# Fitting a minibinder to a DUF3800 protein

How can a small protein cover greasy side chains while also satisfying the charges and backbone groups around them? That is the problem posed by this site on a DUF3800 domain-containing protein from Pelotomaculum, where a partly nonpolar helix lies beside strands and polar loops. All structures and binding changes here are computed predictions, with none measured in the laboratory.

The target sequence, which may be one domain of the protein: MNLIFDESGNWDRNTERYFVIGGYVTQNQYRIRAVMRRAVKDVREQFPSLSALPEIKANNCPSIAKDYIIRKLAKENIDIYYIVVDKNHLDYNLLESNYNRFYNYQLGLVARYIRSTNNFTELNFTIDNKSLKVGSLNSFEDYIAIKLNFGLRKQTYVSVKYLDSQHFFEIQAADFICNALWGRENYPNTDLYSPFIWRLVKKRLKFPITGFGK

The starting binder, with 64 residues and three helices: NKKLRKKLMEAVDKQLDSGDGDDDLSEDEKRRHRRRIRRQLERIINRYADSGADELLEAYFDFI

Backbone model:
Amino acid sequence: MNLIFDESGNWDRNTERYFVIGGYVTQNQYRIRAVMRRAVKDVREQFPSLSALPEIKANNCPSIAKDYIIRKLAKENIDIYYIVVDKNHLDYNLLESNYNRFYNYQLGLVARYIRSTNNFTELNFTIDNKSLKVGSLNSFEDYIAIKLNFGLRKQTYVSVKYLDSQHFFEIQAADFICNALWGRENYPNTDLYSPFIWRLVKKRLKFPITGFGK
Amino acid sequence: NKKLRKKLMEAVDKQLDSGDGDDDLSEDEKRRHRRRIRRQLERIINRYADSGADELLEAYFDFI
């Protein structure tokens, strides 16, 4: 089973309160790549200011183009999973020396939920190599393999790839999904995009469970 | 170090032998899948035991 993950937001306490980490699960990663490639091509043709960019990011995308892309993704057979981190409840003294470990811990909570609720005996992760902090090549893969086989006690083979989103449209699709969910969490009164993909959301996790949002 | 590796490999084998998971695999497929997982977990244990990161490896298993 293929899991394509990204994030929207950051750990900086001086930015928006909620940090979103997650993405989607698919049996056909190459179909999502093709759908996204076509949608980006259409956007580049309609918006000359975007045609020269090496990558169209959701954060810098005009509202009409972002709406178009999100609606294309909303038609696909994907399952969306994400975790919302409430930065008001983090210990920043501990976090500042451990950003990568904490990112991996959050992603591990999502992976644990996915394995616990599905009969996927092999999990193949694709993650943007320009995420806030990318761990060593094996650190996340090792952590998840141990967590699922011993923490969850479910036999699972795990693979992790870190790829450049500039070259992989399936990762760009995760960027748009995470950005829409980030908008839902931080700006619920003006969120224009998450409603299109909401039926695909299988789980919204919260961290911390105790005190979230308060 | 060598003691920790033995203890952890025994835990691995115990977990894989308890294989009551939801899988539709044949017995041969289940056996191949368990061997593949065992090989992965053994590589992890050896990587951290050989590098002298025993505290990190114990912390990983303490999350269990």
């Amino acid at each position: 089973m293929n899991l394509i993950f990204d994030e929207s937001g950051n750990w900086d306490r001086n930015t928006e309160r909620y940090f979103v980490i997650g993405g989607y699960v698919t049996q056909n990663q190459y179909r999502i790549r093709a759908v996204m490639r076509r949608a980006v091509k259409d956007v580049r043709e309609q918006f000359p200011s975007l045609s020269a960019l090496p990558e169209i990011k959701a954060n810098n995308c005009p509202s009409i183009a972002k709406d178009y892309i999100i609606r294309k993704l909303a038609k696909e057979n994907i399952d969306i999973y994400y975790i919302v981190v409430d930065k008001n409840h983090l210990d920043y003294n501990l976090l500042e020396s451990n950003y990568n470990r904490f990112y991996n811990y959050q992603l591990g909570l999502v992976a644990r939920y996915i394995r616990s609720t599905n009969n996927f005996t092999e999990l193949n992760f694709t993650i943007d190599n320009k995420s806030l902090k990318v761990g060593s090549l094996n650190s996340f893969e090792d952590y998840i393999a141990i967590k699922l086989n011993f923490g969850l006690r479910k036999q699972t083979y795990v693979s992790v790839k870190y790829l450049d989103s500039q070259h992989f449209f399936e990762i760009q699709a995760a960027d748009f999904i995470c950005n829409a969910l980030w908008g839902r969490e931080n700006y619920p009164n003006t969120d224009l995009y998450s409603p299109f993909i909401w039926r695909l959301v299988k789980k919204r996790l919260k961290f911390p469970i105790t005190g979230f949002g308060k | 170090n060598k003691k920790l590796r033995k203890k952890l490999m025994e835990a691995v084998d115990k977990q894989l032998d308890s294989g009551d998971g939801d899988d539709d695999l044949s017995e041969d497929e289940k056996r191949r899948h368990r061997r593949r997982i065992r090989r992965q977990l053994e590589r992890i244990i050896n990587r951290y035991a050989d590098s002298g990161a025993d505290e990190l490896l114990e912390a990983y298993f303490d999350f269990i």

Substitutions are always in the binder, and each mutant is made from and compared with the best design so far.

## 1. What does p.Tyr60Leu/p.Ile64Leu do?

Predicted binding is essentially unchanged, and the starting design stays. In helix 3, Tyr60 lies against target Tyr143 and Ile146. The smaller leucine reaches only Ile146, while binder Ala59 picks up Tyr143. At the chain's end, leucine touches target Phe150 as isoleucine does. Much the same nonpolar surface remains covered, which may explain the tie.

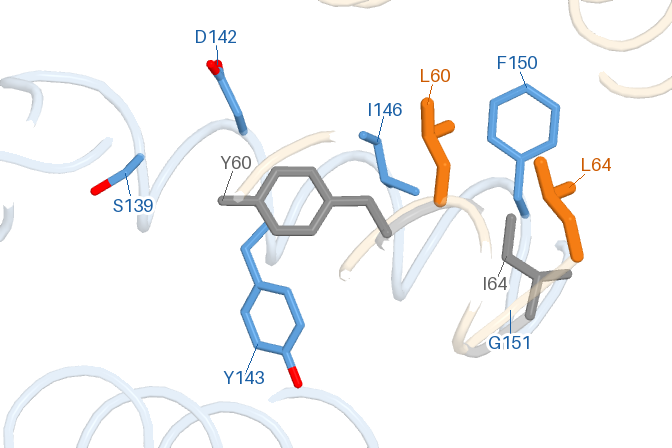
The p.Tyr60Leu/p.Ile64Leu substitutions near target Tyr143, Ile146 and Phe150, with old side chains gray, new ones orange and target residues blue. Each close-up shows one of several predicted models, with close polar atoms joined by dashes; the text follows the consensus of the predictions, so the two can differ.

## 2. How does p.Leu16Met/p.Arg36Asn/p.Leu41Ser/p.Phe63Ala fare?

The modelled interaction gets weaker, and the mutant is dropped. It has no reliable pose, so only the old contacts offer clues. Leu16 rests on target Gln155, and Phe63 has no consistent partner. In helix 2, Arg36 forms a salt bridge with target Glu122, and Leu41 covers target Ala145, Asn149 and Phe150. Asparagine lacks the charge and serine the nonpolar bulk, so either loss could contribute.

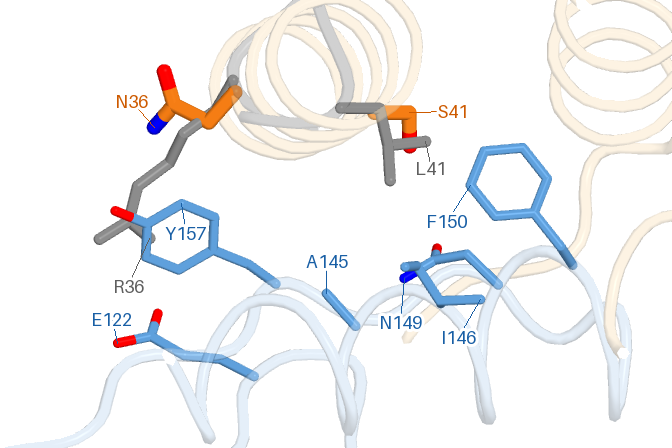
The p.Leu41Ser/p.Arg36Asn substitutions, with target Glu122, Ala145, Asn149, Phe150 and Tyr157.

## 3. What follows from p.Val12Ala/p.Arg43Gln/p.Arg47Tyr?

This combination is predicted to impair binding and is set aside. Beforehand, Val12 in helix 1 touches target Phe150, while in helix 2 Arg43 grazes target Tyr157 and Arg47 pairs with target Asp142. Less nonpolar cover and a missing salt bridge are plausible costs, but the mutant's placement is too uncertain to tell.

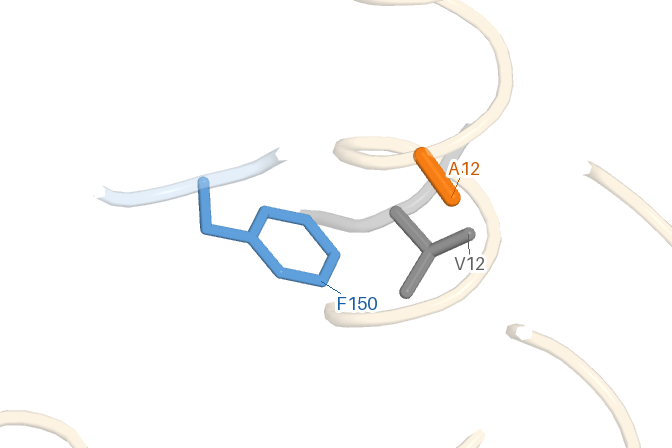
The p.Val12Ala substitution beside target Phe150.

## 4. What is the effect of p.Gly19Ser/p.Gln40Ile?

Predicted binding is sharply reduced, so the starting design remains. Gln40 in helix 2 lies against target Ala145 and Tyr157 and hydrogen-bonds to the backbone of target Val158, a bond that an isoleucine side chain cannot make. Gly19 only brushes target Gln155, but may let its loop bend in ways serine resists. With no trustworthy pose, both explanations remain tentative.

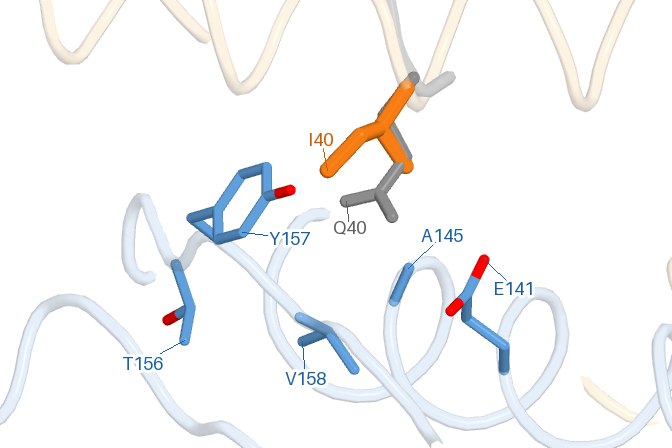
The p.Gln40Ile substitution near target Ala145, Tyr157 and Val158.

## 5. How does the calculation treat p.Gln15Met/p.Gly21Ile/p.Arg43Ser?

The mutant is favored and becomes the best design so far. In helix 1, Gln15 hydrogen-bonds to the backbone of target Asn149 and Arg153. Met15 gives up those bonds, rests on Asn149 and bonds through its own backbone to target Gln155.

Loop position 21, previously without a regular partner, now lays isoleucine against target Thr121 and Gln155 and makes a backbone hydrogen bond to target Arg115. Ser43 loses arginine's faint touch on target Tyr157. The new loop packing may help, though no substitution is tested alone.

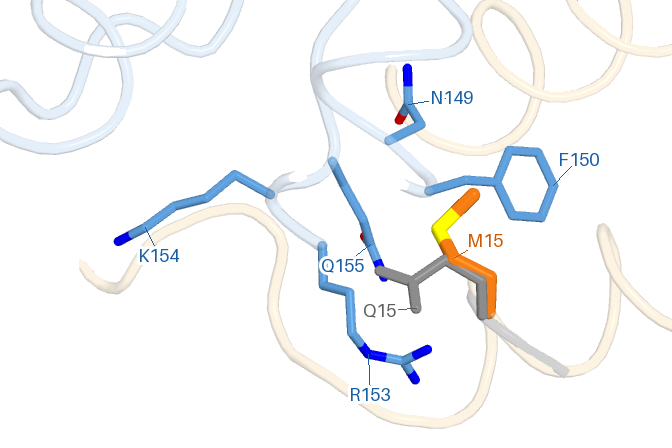
The p.Gln15Met substitution among target Asn149, Phe150, Arg153 and Gln155.

## 6. What happens with p.Leu41Phe/p.Tyr60Leu?

The modelled interaction gets stronger, and both substitutions are carried forward. In this background Leu41 touches target Ala145 and Asn149, whereas phenylalanine also reaches Ile146 and Phe150. Its broad ring seems well suited to this face of the target helix. Leu60 loses tyrosine's contact with target Tyr143.

Elsewhere, binder Ser51 meets target Leu137, and binder Glu58 pairs with target Arg101. Since Leu60 is also part of the neutral mutant 1, Phe41 is the likelier contributor, though it is not isolated.

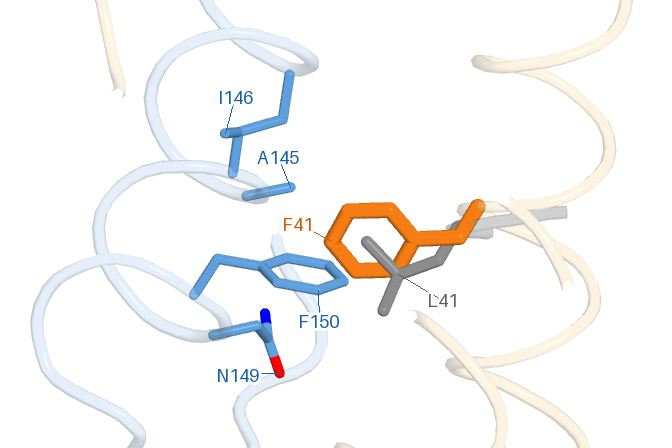
The p.Leu41Phe substitution against target Ala145, Ile146, Asn149 and Phe150.

## 7. Does p.Ser51Ala/p.Leu56Glu change anything?

Predicted binding stays about level, and the pair is not adopted here. Ala51 in helix 2 touches target Leu137 as serine does, so the hydroxyl appears dispensable. In helix 3, Glu56 skims Leu137, where leucine has no steady contact. Binder Phe61 and Ile64 gain contact with the target helix, perhaps offsetting the loss of the salt bridge from binder Glu58 to target Arg101.

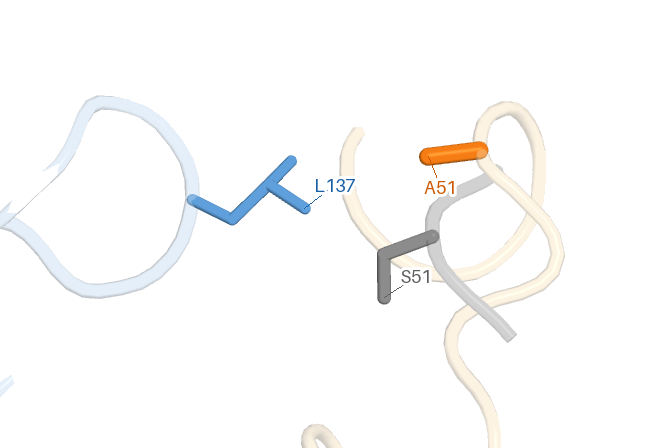
The p.Ser51Ala substitution next to target Leu137.

## 8. What comes of p.His33Asn/p.Phe41Leu/p.Glu58Leu?

It is disfavored by the calculation and goes no further. In helix 2, Asn33 hydrogen-bonds to target Thr121 in place of histidine's packing. Leu41 loses the ring's contact with target Ile146, although binder Ile44 now touches that residue. Leu58 cannot keep the salt bridge to target Arg101, and binder Arg34 loses its hydrogen bond to target Gln155. The result fits a preference for phenylalanine at 41, but the other changes may share the cost.

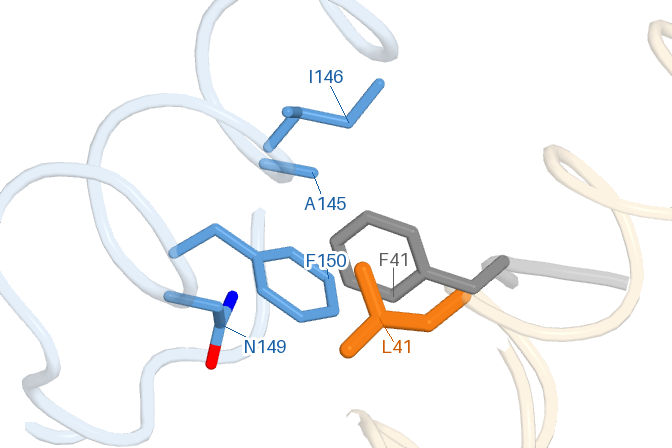
The p.Phe41Leu substitution facing target Ala145, Ile146, Asn149 and Phe150.

## 9. How does p.His33Leu/p.Ser51Ala/p.Leu56Glu/p.Phe61Met compare?

It is predicted to improve binding and becomes the best design so far. Leu33 takes over histidine's packing on target Thr121, whose methyl group may suit a nonpolar neighbor. Neither residue at 61 has a steady target contact in this comparison. Ala51 and Glu56 behave as in mutant 7, and again Ile64 gains target Phe150 while the Glu58 salt bridge disappears. Because that pair is neutral by itself, the gain probably involves Leu33, Met61 or both.

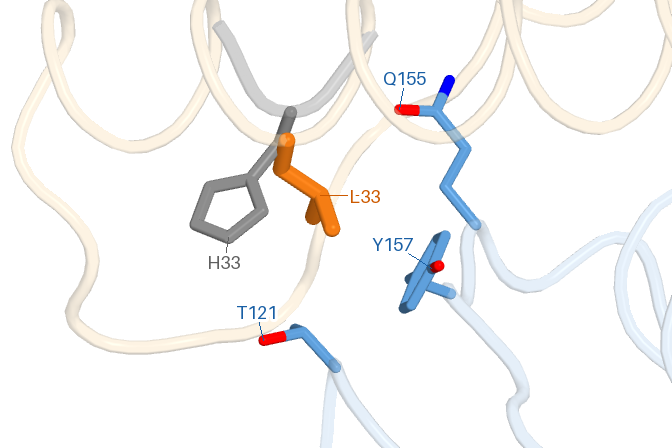
The p.His33Leu substitution near target Thr121, Gln155 and Tyr157.

## 10. Where does p.Glu56Lys/p.Ile64Asp lead?

Predicted binding barely moves, and neither substitution is kept. Lys56 exchanges a light touch on target Leu137 for a position near the like charge of target Arg101. Asp64 leaves target Phe150 and just reaches Arg153. Binder Phe63 loses target Ile146 and Phe150, but binder Leu57 and Met61 step in, suggesting that helix 3 can cover this patch in more than one way.

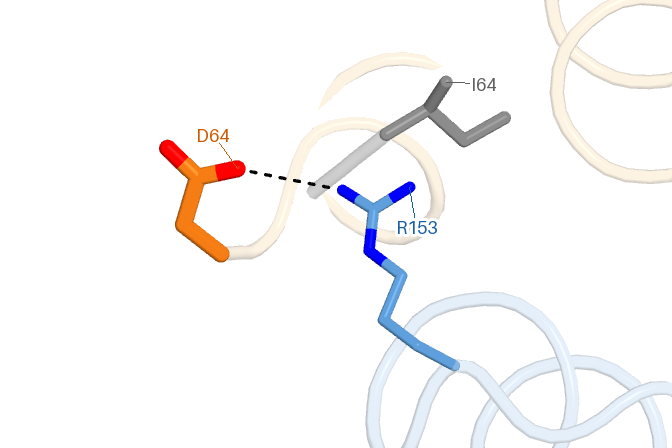
The p.Ile64Asp substitution near target Arg153, with the old binder laid onto the new pose.

## 11. What does p.Asp24Ser/p.Arg36Lys/p.Phe41Ile bring?

The substitutions are predicted to weaken binding and are discarded. Loop position 24 has no stable partner either way, and Lys36 preserves arginine's contacts with target Glu122 and Tyr157. Ile41 holds target Ala145 and Phe150 but loses Ile146 and Asn149, while binder Tyr48 loses a hydrogen bond to target Asn138. Replacing the ring with a smaller, branched side chain is the likeliest cause.

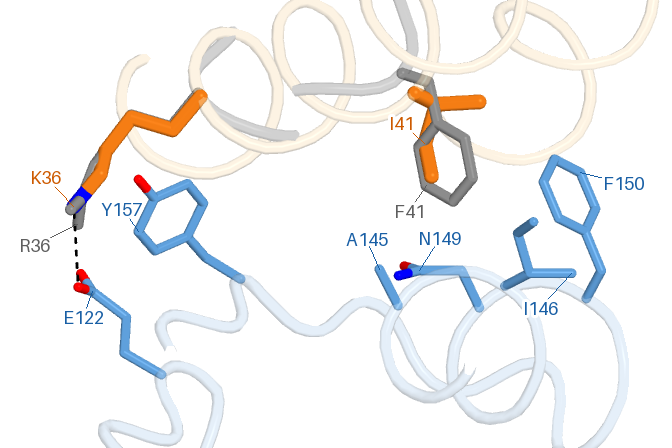
The p.Phe41Ile/p.Arg36Lys substitutions, with target Glu122, Ala145, Ile146, Asn149, Phe150 and Tyr157.

## 12. How does the interface respond to p.Asp20Glu/p.Arg36Lys/p.Ala59Glu?

The modelled interaction is about as strong as before, so the best design so far stands. In the loop, the longer Glu20 gains only a glancing contact with target Gln155, and position 59 remains without a steady partner. Lys36 again pairs with target Glu122 and lies on Tyr157. A long, positive side chain seems sufficient there, which points further toward position 41 in mutant 11.

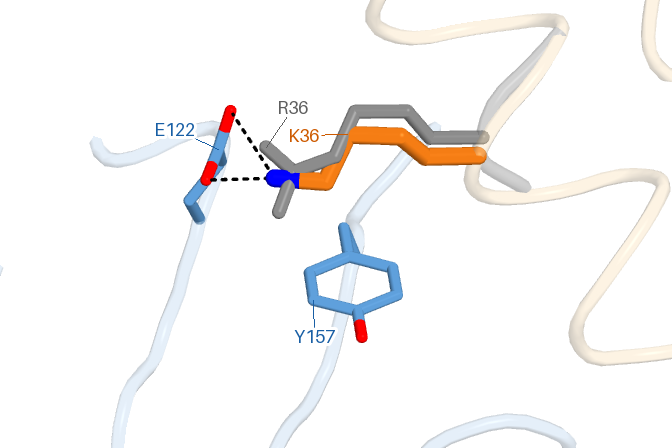
The p.Arg36Lys substitution beside target Glu122 and Tyr157.

## 13. What results from p.Asp23Ser/p.Leu25Pro?

Predicted binding is reduced, and the original loop residues stay. Asp23 and Leu25 both rest on target Thr121. Ser23 only brushes it and target Asn119, while Pro25 loses the contact and may constrain the backbone. Binder Asp22 gains salt bridges to target Arg115 and Lys154, but these apparently do not make up for the lost packing.

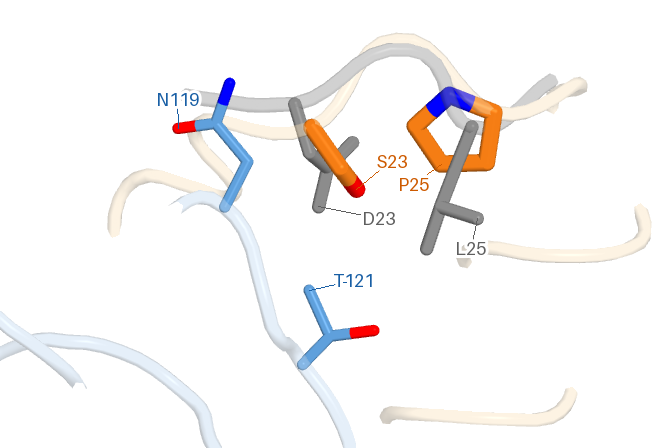
The p.Asp23Ser/p.Leu25Pro substitutions near target Asn119 and Thr121.

## 14. What happens with p.Asp54Glu/p.Ile64Asn?

The calculation favors this mutant, making it the best design so far. Position 54 in helix 3 has no consistent target contact before or after. Asn64 leaves target Phe150 for a faint contact with Arg153, and binder Met61 moves onto Phe150. Meanwhile, binder Tyr48 loses hydrogen bonds to target Asn138 and Asp142. The contacts do not clearly explain the gain, since a similar handover to Met61 occurs in the neutral mutant 10.

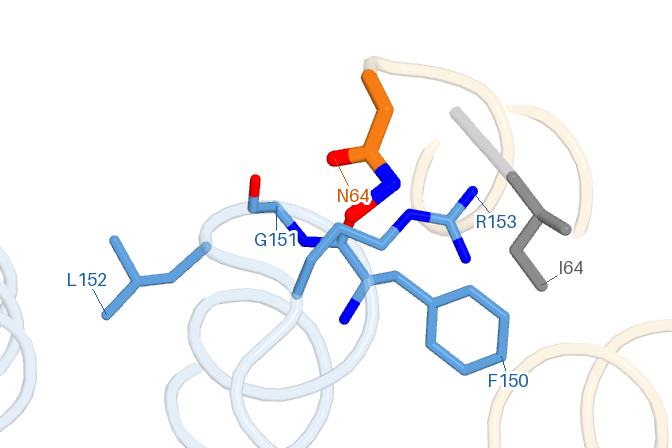
The p.Ile64Asn substitution near target Phe150 and Arg153, with the old binder laid onto the new pose.

## 15. How does p.Asp20Glu/p.Arg36Lys/p.Ala49Ile fare?

Predicted binding is effectively unchanged, and the mutant is not retained. Asp20 now forms a salt bridge with target Lys154. Glutamate keeps it, while the backbone hydrogen bond shifts from target Gln155 to Arg153. Lys36 keeps target Glu122 and Tyr157, and position 49 in helix 2 engages the target with neither residue. Conserving the charges seems to conserve the interaction.

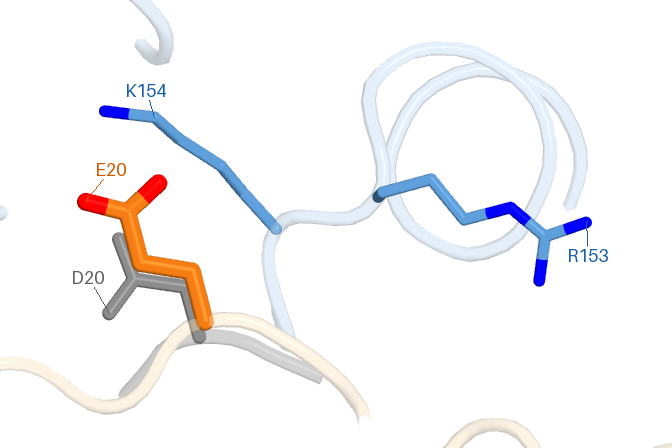
The p.Asp20Glu substitution beside target Arg153 and Lys154.

## 16. What does p.Val12Leu/p.Met15Gln/p.Arg36Asn/p.Asn64Asp do?

The modelled interaction gets weaker, and the substitutions are left out. Leu12 touches target Phe150 as valine does. Gln15 keeps methionine's contacts and adds hydrogen bonds to target Asn149 and Arg153, while Asp64 loses the faint touch on Arg153. Asn36 still lies on target Tyr157 but forms no salt bridge with Glu122. That missing charge is a plausible cause, given the tolerance for lysine, though the other substitutions cannot be ruled out.

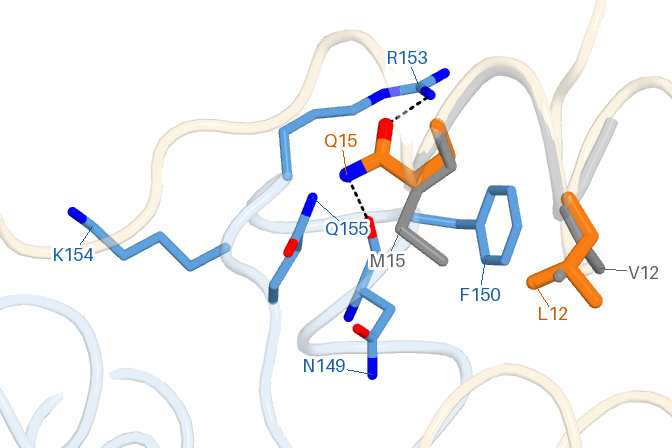
The p.Met15Gln/p.Val12Leu substitutions near target Asn149, Phe150, Arg153 and Gln155.

## The resulting design

The overall best is mutant 14, which also carries the substitutions of mutants 5, 6 and 9. Its predicted binding is far stronger than the starting design's, and its interface is modelled with confidence.

Its sequence: NKKLRKKLMEAVDKMLDSGDIDDDLSEDEKRRLRRRIRRQFESIINRYADAGAEEELEALMDFN

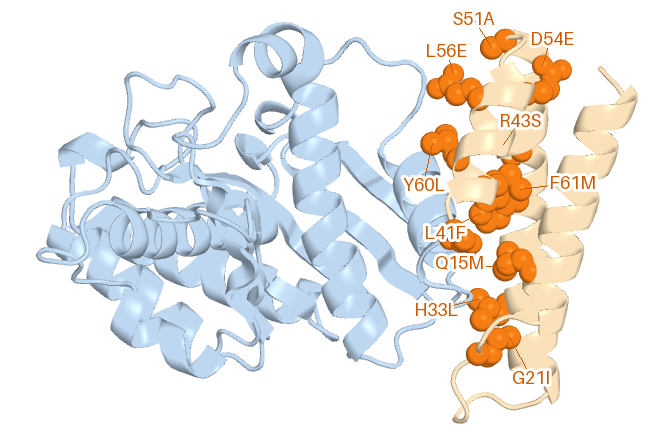
The whole final complex, with the target pale blue, the binder pale orange and side chains that differ from the start shown as orange spheres.

## What this target wants from a binder

The predictions favor nonpolar cover over the target helix at Ala145, Ile146, Asn149 and Phe150. Phenylalanine at binder position 41 spans this patch, supported by Val12, Met15, Leu60 and Met61. Binder Ile21, Leu25, Leu33 and Ile37 extend the packing across target Thr121 and the stretch from Gln155 to Tyr157.

Around that packing, the favored designs keep specific polar partners: arginine or lysine at 36 for target Glu122, Arg47 for target Asp142, an acid at 20 for target Lys154, and Gln40 for the backbone of target Val158. Binder Arg34 and backbone groups from helix 1 and the following loop hydrogen-bond to target Gln155. Position 64 need not be nonpolar.

The calculation disfavors mutants that shrink Phe41, remove the charge at 36 or 47, or strip loop packing from target Thr121, and it most strongly disfavors replacing Gly19 and Gln40 together. Because the substitutions come in groups, these preferences at single positions remain inferences.